User: The target is a type VI secretion system Vgr family protein from the pseudomallei group.

Target sequence: GVITGTIASSGGWKDPYLNGQGEYIVDLHLDRDTRAPGLQSCPMRLAKPFAGPNQTGFHFGLVEGTVVGVSFLWGCVDLPFISHVLHTAQHTDPIVAGIPWVTRNTIRTRSNNTVELDDREGQEHIKVATEHGKTQLNLGYTVGRDQRLRGEGFELRTDDRGHVRAGGGLLVSSDRQEKAIGQSSDTRPMT

Starting antibody Fv, with heavy (HC) and light (LC) chains each numbered sequentially: VH: EVQLVESGGGLVQPGGSLRLSCAASGYTFNDYYMNWVRQAPGKGLEWVGDIYFNDGGTNYNQNFKDRFTISRDKSKNTAYLQMNSLRAEDTAVYYCAREDESVFDISYINYWGQGTLVTVSS VL: DIQMTQSPSSLSASVGDRVTITCRASESISYYGNNALNWFQQKPGKAPKLLIYSASFLQSGVPSRFSGSGSGTDFTLTISSLQPEDFATYYCHQLYGTSSAFGQGTKVEIK

Predicted complex (target, then binder):
């Protein structure tokens, strides 16, 4: 079965705390009748949707206080791993009930870095955003705080500096189609 | 960077009208909410209303809906507050203020002008 | 319309004190990942300055001694160690959808 635990760190770290092997310290939620010696606080690895060679994989760091499910390889008490990560009343879901939110597929991290894919029919959009410099890539049917249309198409915006670079050339056009005309590259200055 | 400059304040008699302007600069996109907020002498902040520059849609504090009208001119990047049937209690510093946006419909006023004083007295 | 009520209306405190100001909304202002409550500081003769947005996010350039918390109808601004420049009036502000309202303000004075 699965038992639960809480991610721990030494010293009350605010950021994810992993050892040199990529393991978390987990305080297991054991009662006295199921408690085994040495399982109260263990380093263990998070099972991930993807783990590949050469440091490839799917990684979102866990912070102290995160509730997890713990399982054991082959049922062996010496081979624990984190099998689940759980929202709780204290660490609530980013998407719960209601329109427009149930159609928004979301990755959201602690600093409000966000990838949002909204499937609302006729109002589909993608947003990739960070709070730093309010830097955003908005695609599709972009809305404001009252769900009124803010824009359609695409927008790349920031309060900081922006750069557009292309080693093979850059075309900026208001045509419905690109036309290959002429002999030389056409690189327009950024404004 | 972002600058907001209010103008058009002054002395007006009760029952009179006055139009305030808010000229915005330091940004190239004008699809944001612009707000009007007032503060009577010695009193707190009171939201008057807002306007979304993209479609010109407005929202009002119910206390002002019948007397005040918010509008904008996209080509001048300017918002307006038309105040009619003015009363002594409308004496206040009037601020324009622009919102910033984030994800999850998070919005907040982040830029304020310095305000323009409107005095309504007989 | 949503009404915002701040408490206290004023307080006196010394440099170094921990200060707590509360704000209560007449209905829940927690919306789908957004606790739609902002905090402002205002000094006499000046425009307000944003401190905290969405209840708990610290605005750029605001000292870390300021923090915000809360959800639903009840929200708190905390100054962990009051500094001389923090003597000012503080306002909470609800902003979401078509709705906007300020609290009546809390004046923080030197003791």

All structures and binding effects here are computed, not measured.

In CDR-H3, HC Ser102 hydrogen-bonds to target Glu131. Does S102N strengthen binding?

Advisor: Yes, predicted binding strengthens greatly, and this mutant becomes the incumbent. Asn102 only grazes target Asn112 and Glu131, so its own contacts don't explain the gain. The loop may settle differently: HC Glu101 trades its salt bridge with target Arg150 for contact with Gly144.

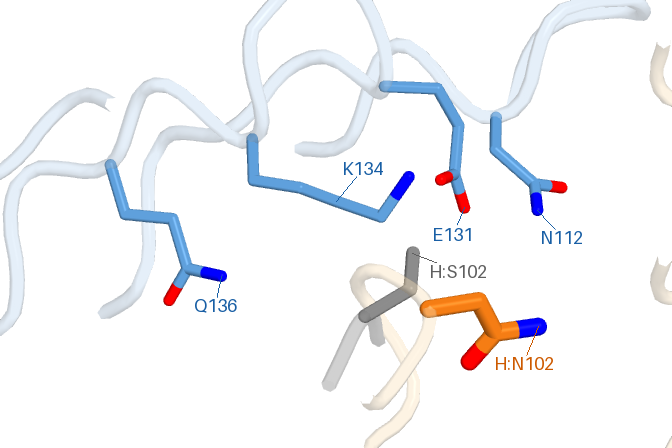
HC S102N near target Asn112 and Glu131, with old side chains gray, new ones orange and target residues blue. Here and below, any dashes link polar atoms that lie close in one sampled model; the discussion ignores those that don't recur across predictions.

User: HC Phe104 rests against target Arg108, Asn112 and Thr114. Explain what HC N102H+F104E does to binding.

Advisor: It severely impairs predicted binding. No reliable pose emerges, so the new contacts are unknown. Losing the ring may matter, but neither edit is isolated.

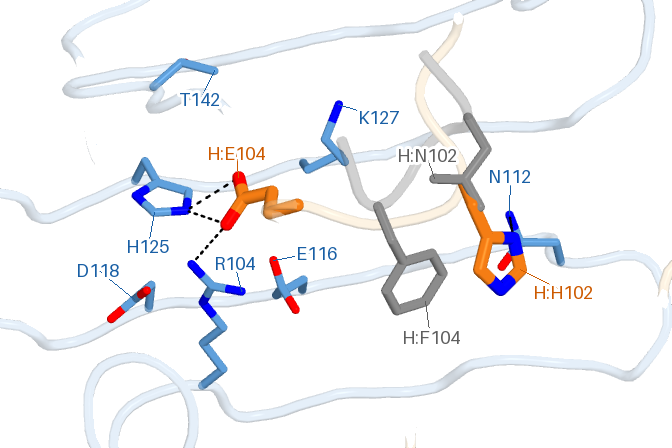
HC N102H+F104E with target Arg104, Asn112, Glu116 and Lys127.

User: Also in CDR-H3, HC Asp105 lies against target Val143 and Gly144. Would the D105E mutant outcompete the incumbent?

Advisor: Yes, it is predicted to, and it takes over. Glu105 keeps both contacts and forms salt bridges with target Arg104 and Lys127. The extra methylene probably brings the carboxylate within reach of both, outweighing repulsion from nearby target Glu116.

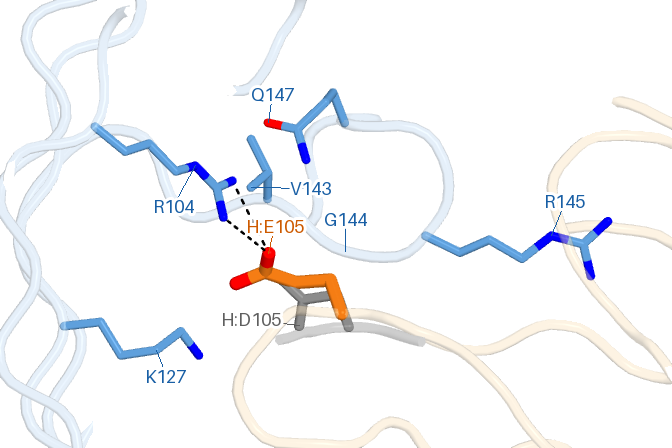
HC D105E with target Arg104, Lys127, Val143 and Gly144.

User: In CDR-L3, LC Tyr96 just brushes target Trp101. Does Y96L bring about stronger binding?

Advisor: No, modelled binding weakens sharply. Leu96 makes no lasting target contact, and HC Val103 loses its backbone hydrogen bond to target Lys127. So faint an original contact hardly explains this; the tyrosine may support neighbouring loops.

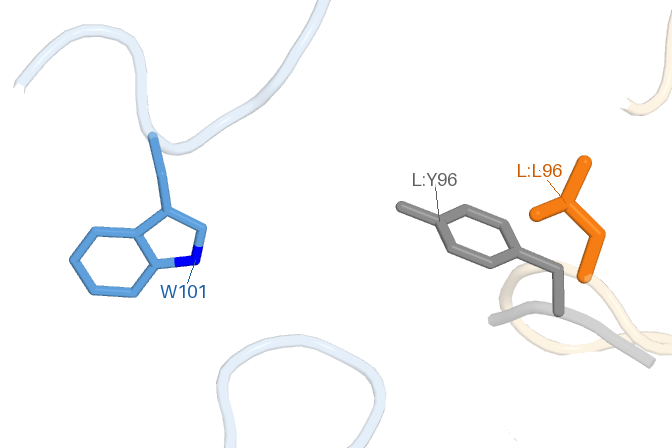
LC Y96L beside target Trp101.

User: In CDR-L1, LC Tyr32 contacts target Ile95, Trp101 and Arg104, and hydrogen-bonds to Thr106, Glu116 and, through its backbone, Arg108. Is the interaction likely to be reinforced by Y32R?

Advisor: No, it is predicted to be badly undermined. Arg32 forms a salt bridge with target Glu116 but sits near Arg104, and HC Glu105 loses its bridge to target Lys127. Added positive charge probably suits this basic patch poorly.

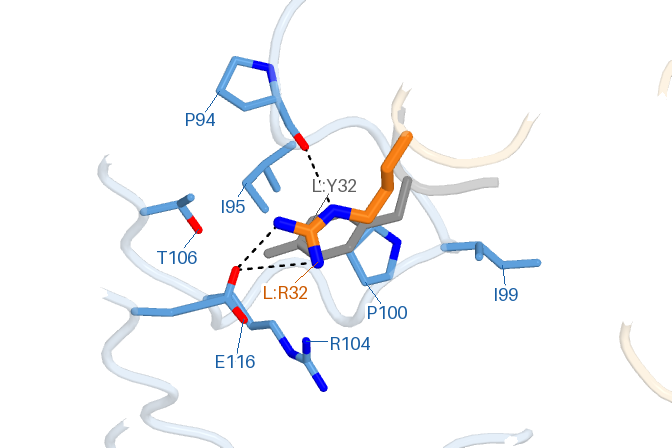
LC Y32R with target Pro94, Arg104, Thr106 and Glu116.

User: In CDR-H2, HC Asp55 forms a salt bridge with target Arg148. Does D55E strengthen binding?

Advisor: No, predicted binding stays about the same, so Asp55 remains. Glu55 makes the same bridge, suggesting that the flexible arginine accommodates either length.

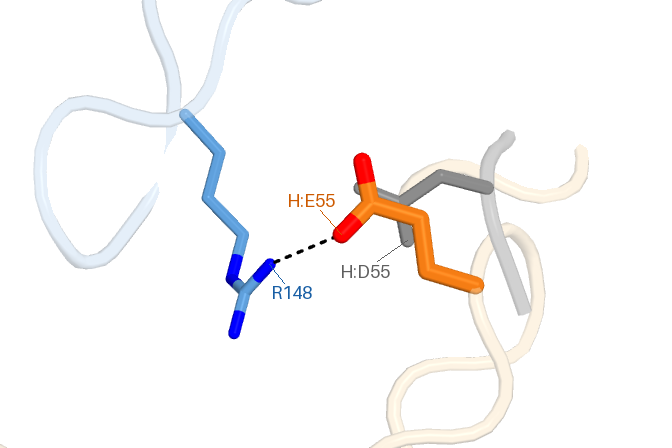
HC D55E beside target Arg148.

User: LC Tyr32 still has its broad contacts, while the backbone of LC Gly97 in CDR-L3 hydrogen-bonds to target Arg145 and Asp146. Explain what LC Y32G+G97A does.

Advisor: It enhances predicted binding, and both edits join the incumbent. Gly32 only skims target Pro94, Trp101 and Arg108. Ala97 keeps the bond to Arg145 and now leans on Asp146. Glycine might relieve crowding, or alanine might steady its loop, but the credit can't be divided.

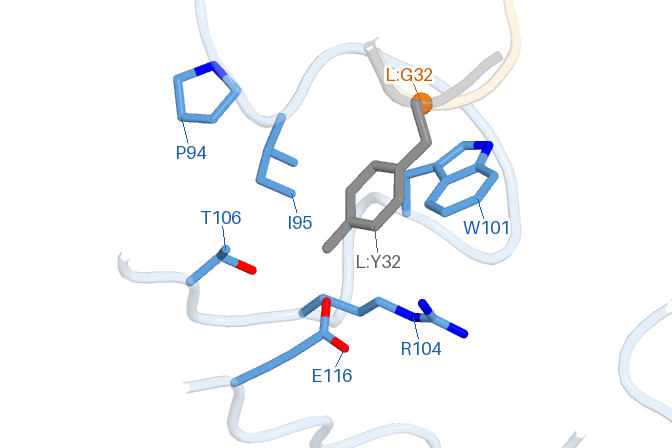
LC Y32G with target Pro94, Trp101, Arg104 and Glu116.

User: In CDR-H1, HC Tyr33 lies against target Arg145 and hydrogen-bonds to Arg148. Would the Y33D mutant outcompete the incumbent?

Advisor: No, it is predicted to lose. Asp33 gains a salt bridge with Arg145 but gives up the bond to Arg148. Arg145 already pairs with HC Asp50 and Glu99, so another acid probably offers less than a ring spanning both arginines.

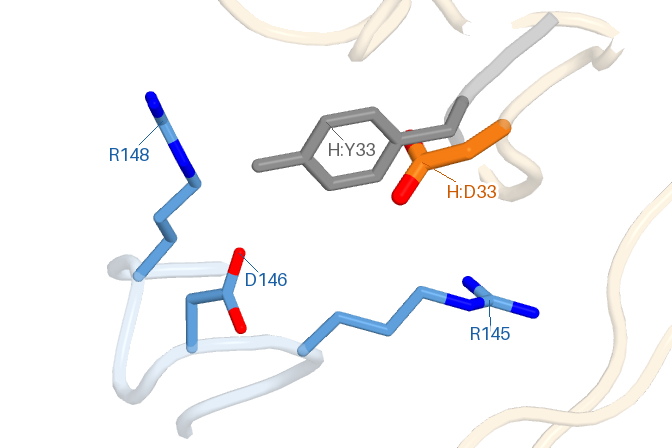
HC Y33D with target Arg145, Asp146 and Arg148.

User: In CDR-H3, HC Glu99 pairs with target Arg145, and HC Phe104 covers target Arg108, Asn112 and Thr114. Does E99R+F104L bring about stronger binding?

Advisor: No, computed binding weakens drastically, with no dependable pose to inspect. Reversing the charge beside Arg145 could cause repulsion, and leucine lacks the flat aromatic face. Either or both could be responsible.

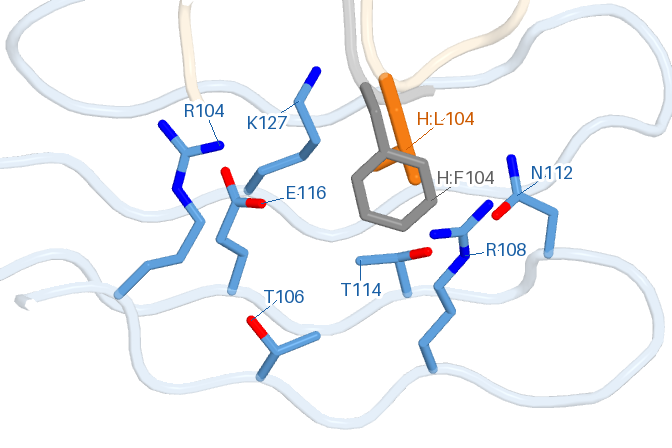
HC F104L with target Arg108, Asn112 and Thr114.

User: In the same loop, HC Glu101 touches target Gly144 and hydrogen-bonds to the Arg145 backbone, while its own backbone bonds to target Lys134. Is the interaction likely to be reinforced by E101Q?

Advisor: No, it is expected to be heavily undermined. Gln101 loses both bonds and only grazes those residues and target Arg150. The shape is similar, so the charge probably matters: a carboxylate accepts hydrogen bonds more strongly and complements these basic surroundings.

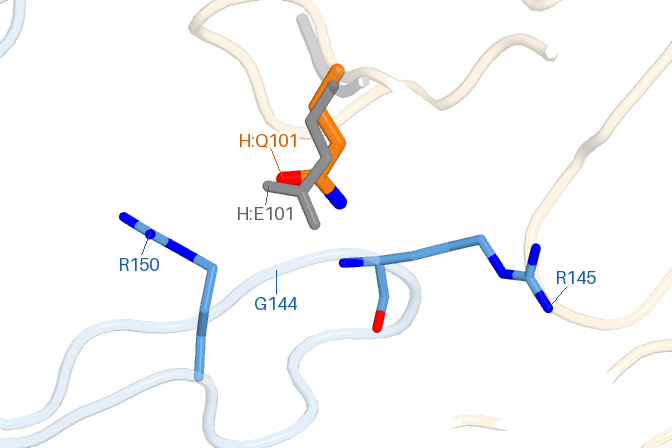
HC E101Q with target Gly144, Arg145 and Arg150.

User: In CDR-H2, HC Gly57 makes glancing contact with target Arg148. Does G57I strengthen binding?

Advisor: No, predicted binding is essentially unchanged, and glycine stays. Ile57 settles against Arg148, but nonpolar contact with this probably exposed side chain seems to add little.

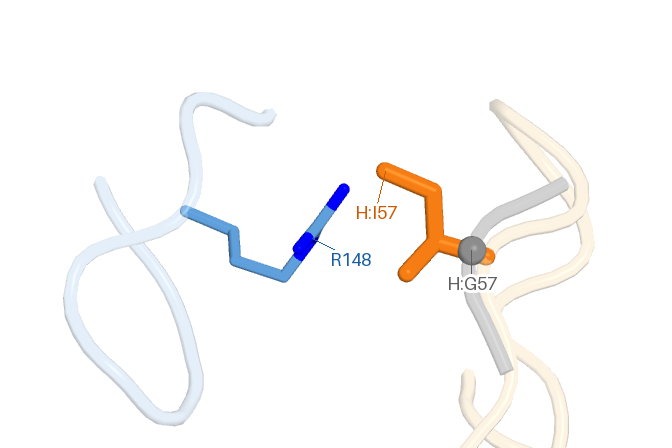
HC G57I beside target Arg148.

User: LC Tyr96 now brushes target Pro100 and Trp101. Explain what Y96V does.

Advisor: It impairs predicted binding. Val96 has no persistent target contact, and neighbouring LC Ala97 slips off target Asp146. As with leucine, an aliphatic side chain may fail to brace the loop as tyrosine does.

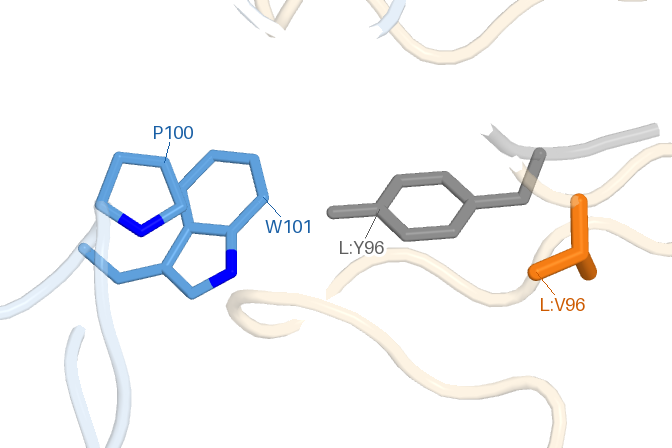
LC Y96V near target Pro100 and Trp101.

User: LC Gly32 skims target Pro94, Trp101 and Arg108. Would the G32K mutant outcompete the incumbent?

Advisor: No, it is predicted to lose by a wide margin. Lys32 reaches target Val96 and Trp101 and hydrogen-bonds to the backbone of target Ala97. These added contacts don't explain the loss, but arginine also fared poorly here, suggesting that a long, positive side chain is unwelcome.

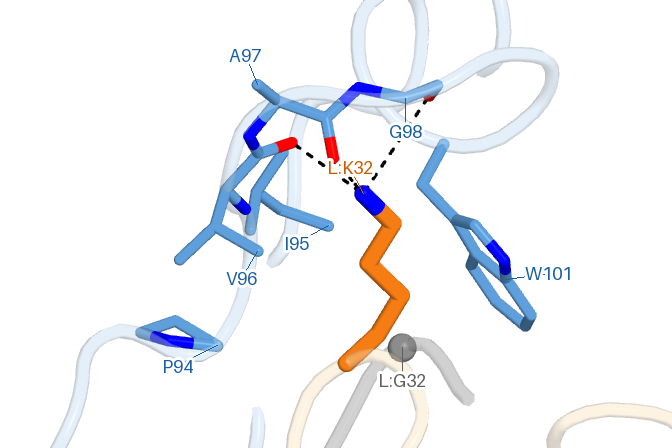
LC G32K with target Val96, Ala97 and Trp101.

User: HC Asp55 still pairs with target Arg148. Does D55Y bring about stronger binding?

Advisor: No, modelled binding becomes much weaker. Tyr55 loses the salt bridge and scarcely reaches target Leu149. Since glutamate was tolerated, negative charge seems to be what this position needs.

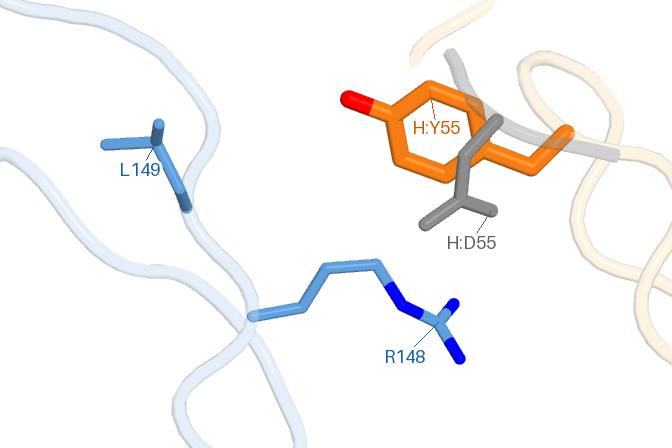
HC D55Y with target Arg148 and Leu149.

User: In CDR-H3, HC Val103 nestles among target Asn112, Thr114, Ala129, Thr130 and Glu131, with backbone hydrogen bonds to Lys127 and Glu131. Is the interaction likely to be reinforced by V103H?

Advisor: No, it is predicted to be strongly undermined. His103 touches more residues and hydrogen-bonds to target Asn112 and Thr114, but both original backbone bonds disappear, as does the bridge from HC Glu105 to target Lys127. The larger ring probably displaces the loop from a snug site.

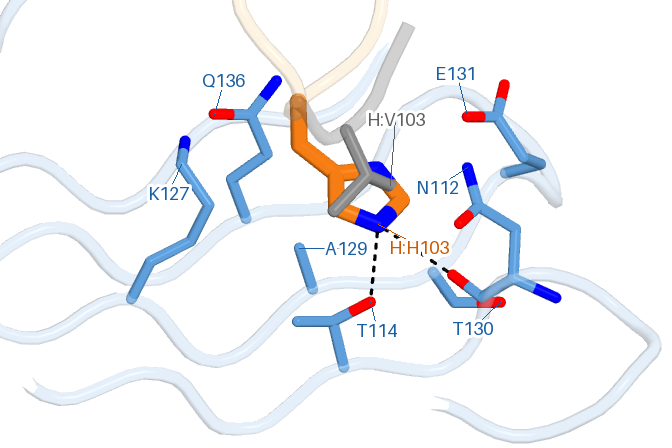
HC V103H with target Asn112, Thr114, Lys127, Ala129 and Glu131.

User: Next door, HC Phe104 still covers target Arg108, Asn112 and Thr114. Does F104T strengthen binding?

Advisor: No, predicted binding gets weaker. Thr104 touches Thr114 and hydrogen-bonds to Asn112 but no longer reaches Arg108. With this edit made alone, the loss suggests that the broad ring, which can lie against an arginine, is worth more than a small polar contact.

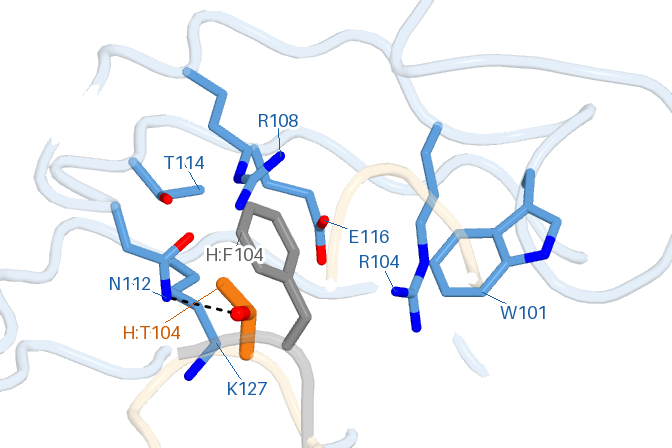
HC F104T with target Arg108, Asn112 and Thr114.

User: Which design comes out best overall?

Advisor: The incumbent carrying HC S102N+D105E and LC Y32G+G97A. It is predicted to bind far better than the starting design, with a confidently modelled interface.

Its sequence: VH: EVQLVESGGGLVQPGGSLRLSCAASGYTFNDYYMNWVRQAPGKGLEWVGDIYFNDGGTNYNQNFKDRFTISRDKSKNTAYLQMNSLRAEDTAVYYCAREDENVFEISYINYWGQGTLVTVSS VL: DIQMTQSPSSLSASVGDRVTITCRASESISYGGNNALNWFQQKPGKAPKLLIYSASFLQSGVPSRFSGSGSGTDFTLTISSLQPEDFATYYCHQLYATSSAFGQGTKVEIK

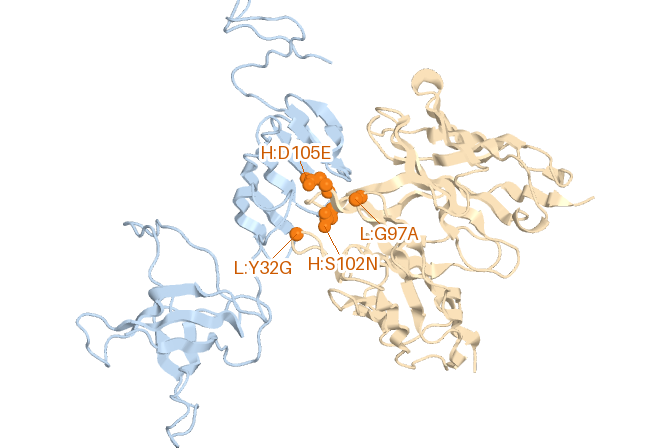
The whole final complex, with the target pale blue, the binder pale orange and side chains differing from the start as orange spheres.

User: What does this target want from a binder?

Advisor: The predictions favor acids placed against its basic surface: aspartate or glutamate at HC 55 for target Arg148, HC Glu105 for target Arg104 and Lys127, and HC Glu101 by the target Arg145 backbone. HC Asp50 and Glu99 pair with Arg145 itself, though neither is tested alone.

They also favor a compact HC Val103 near target Ala129, aromatic HC Phe104 against target Arg108, and HC Tyr33 across target Arg145 and Arg148. Asparagine at HC 102 and tyrosine at LC 96 are preferred despite little direct contact, while LC Gly32 and Ala97 are supported only as a pair.

They disfavor positive charge at LC 32, removing the charge at HC 55 or 101, a bulky ring at HC 103, and smaller replacements for the aromatics at HC 33, HC 104 and LC 96. Extra contacts alone don't ensure better predicted binding, especially when existing salt bridges or backbone hydrogen bonds are lost.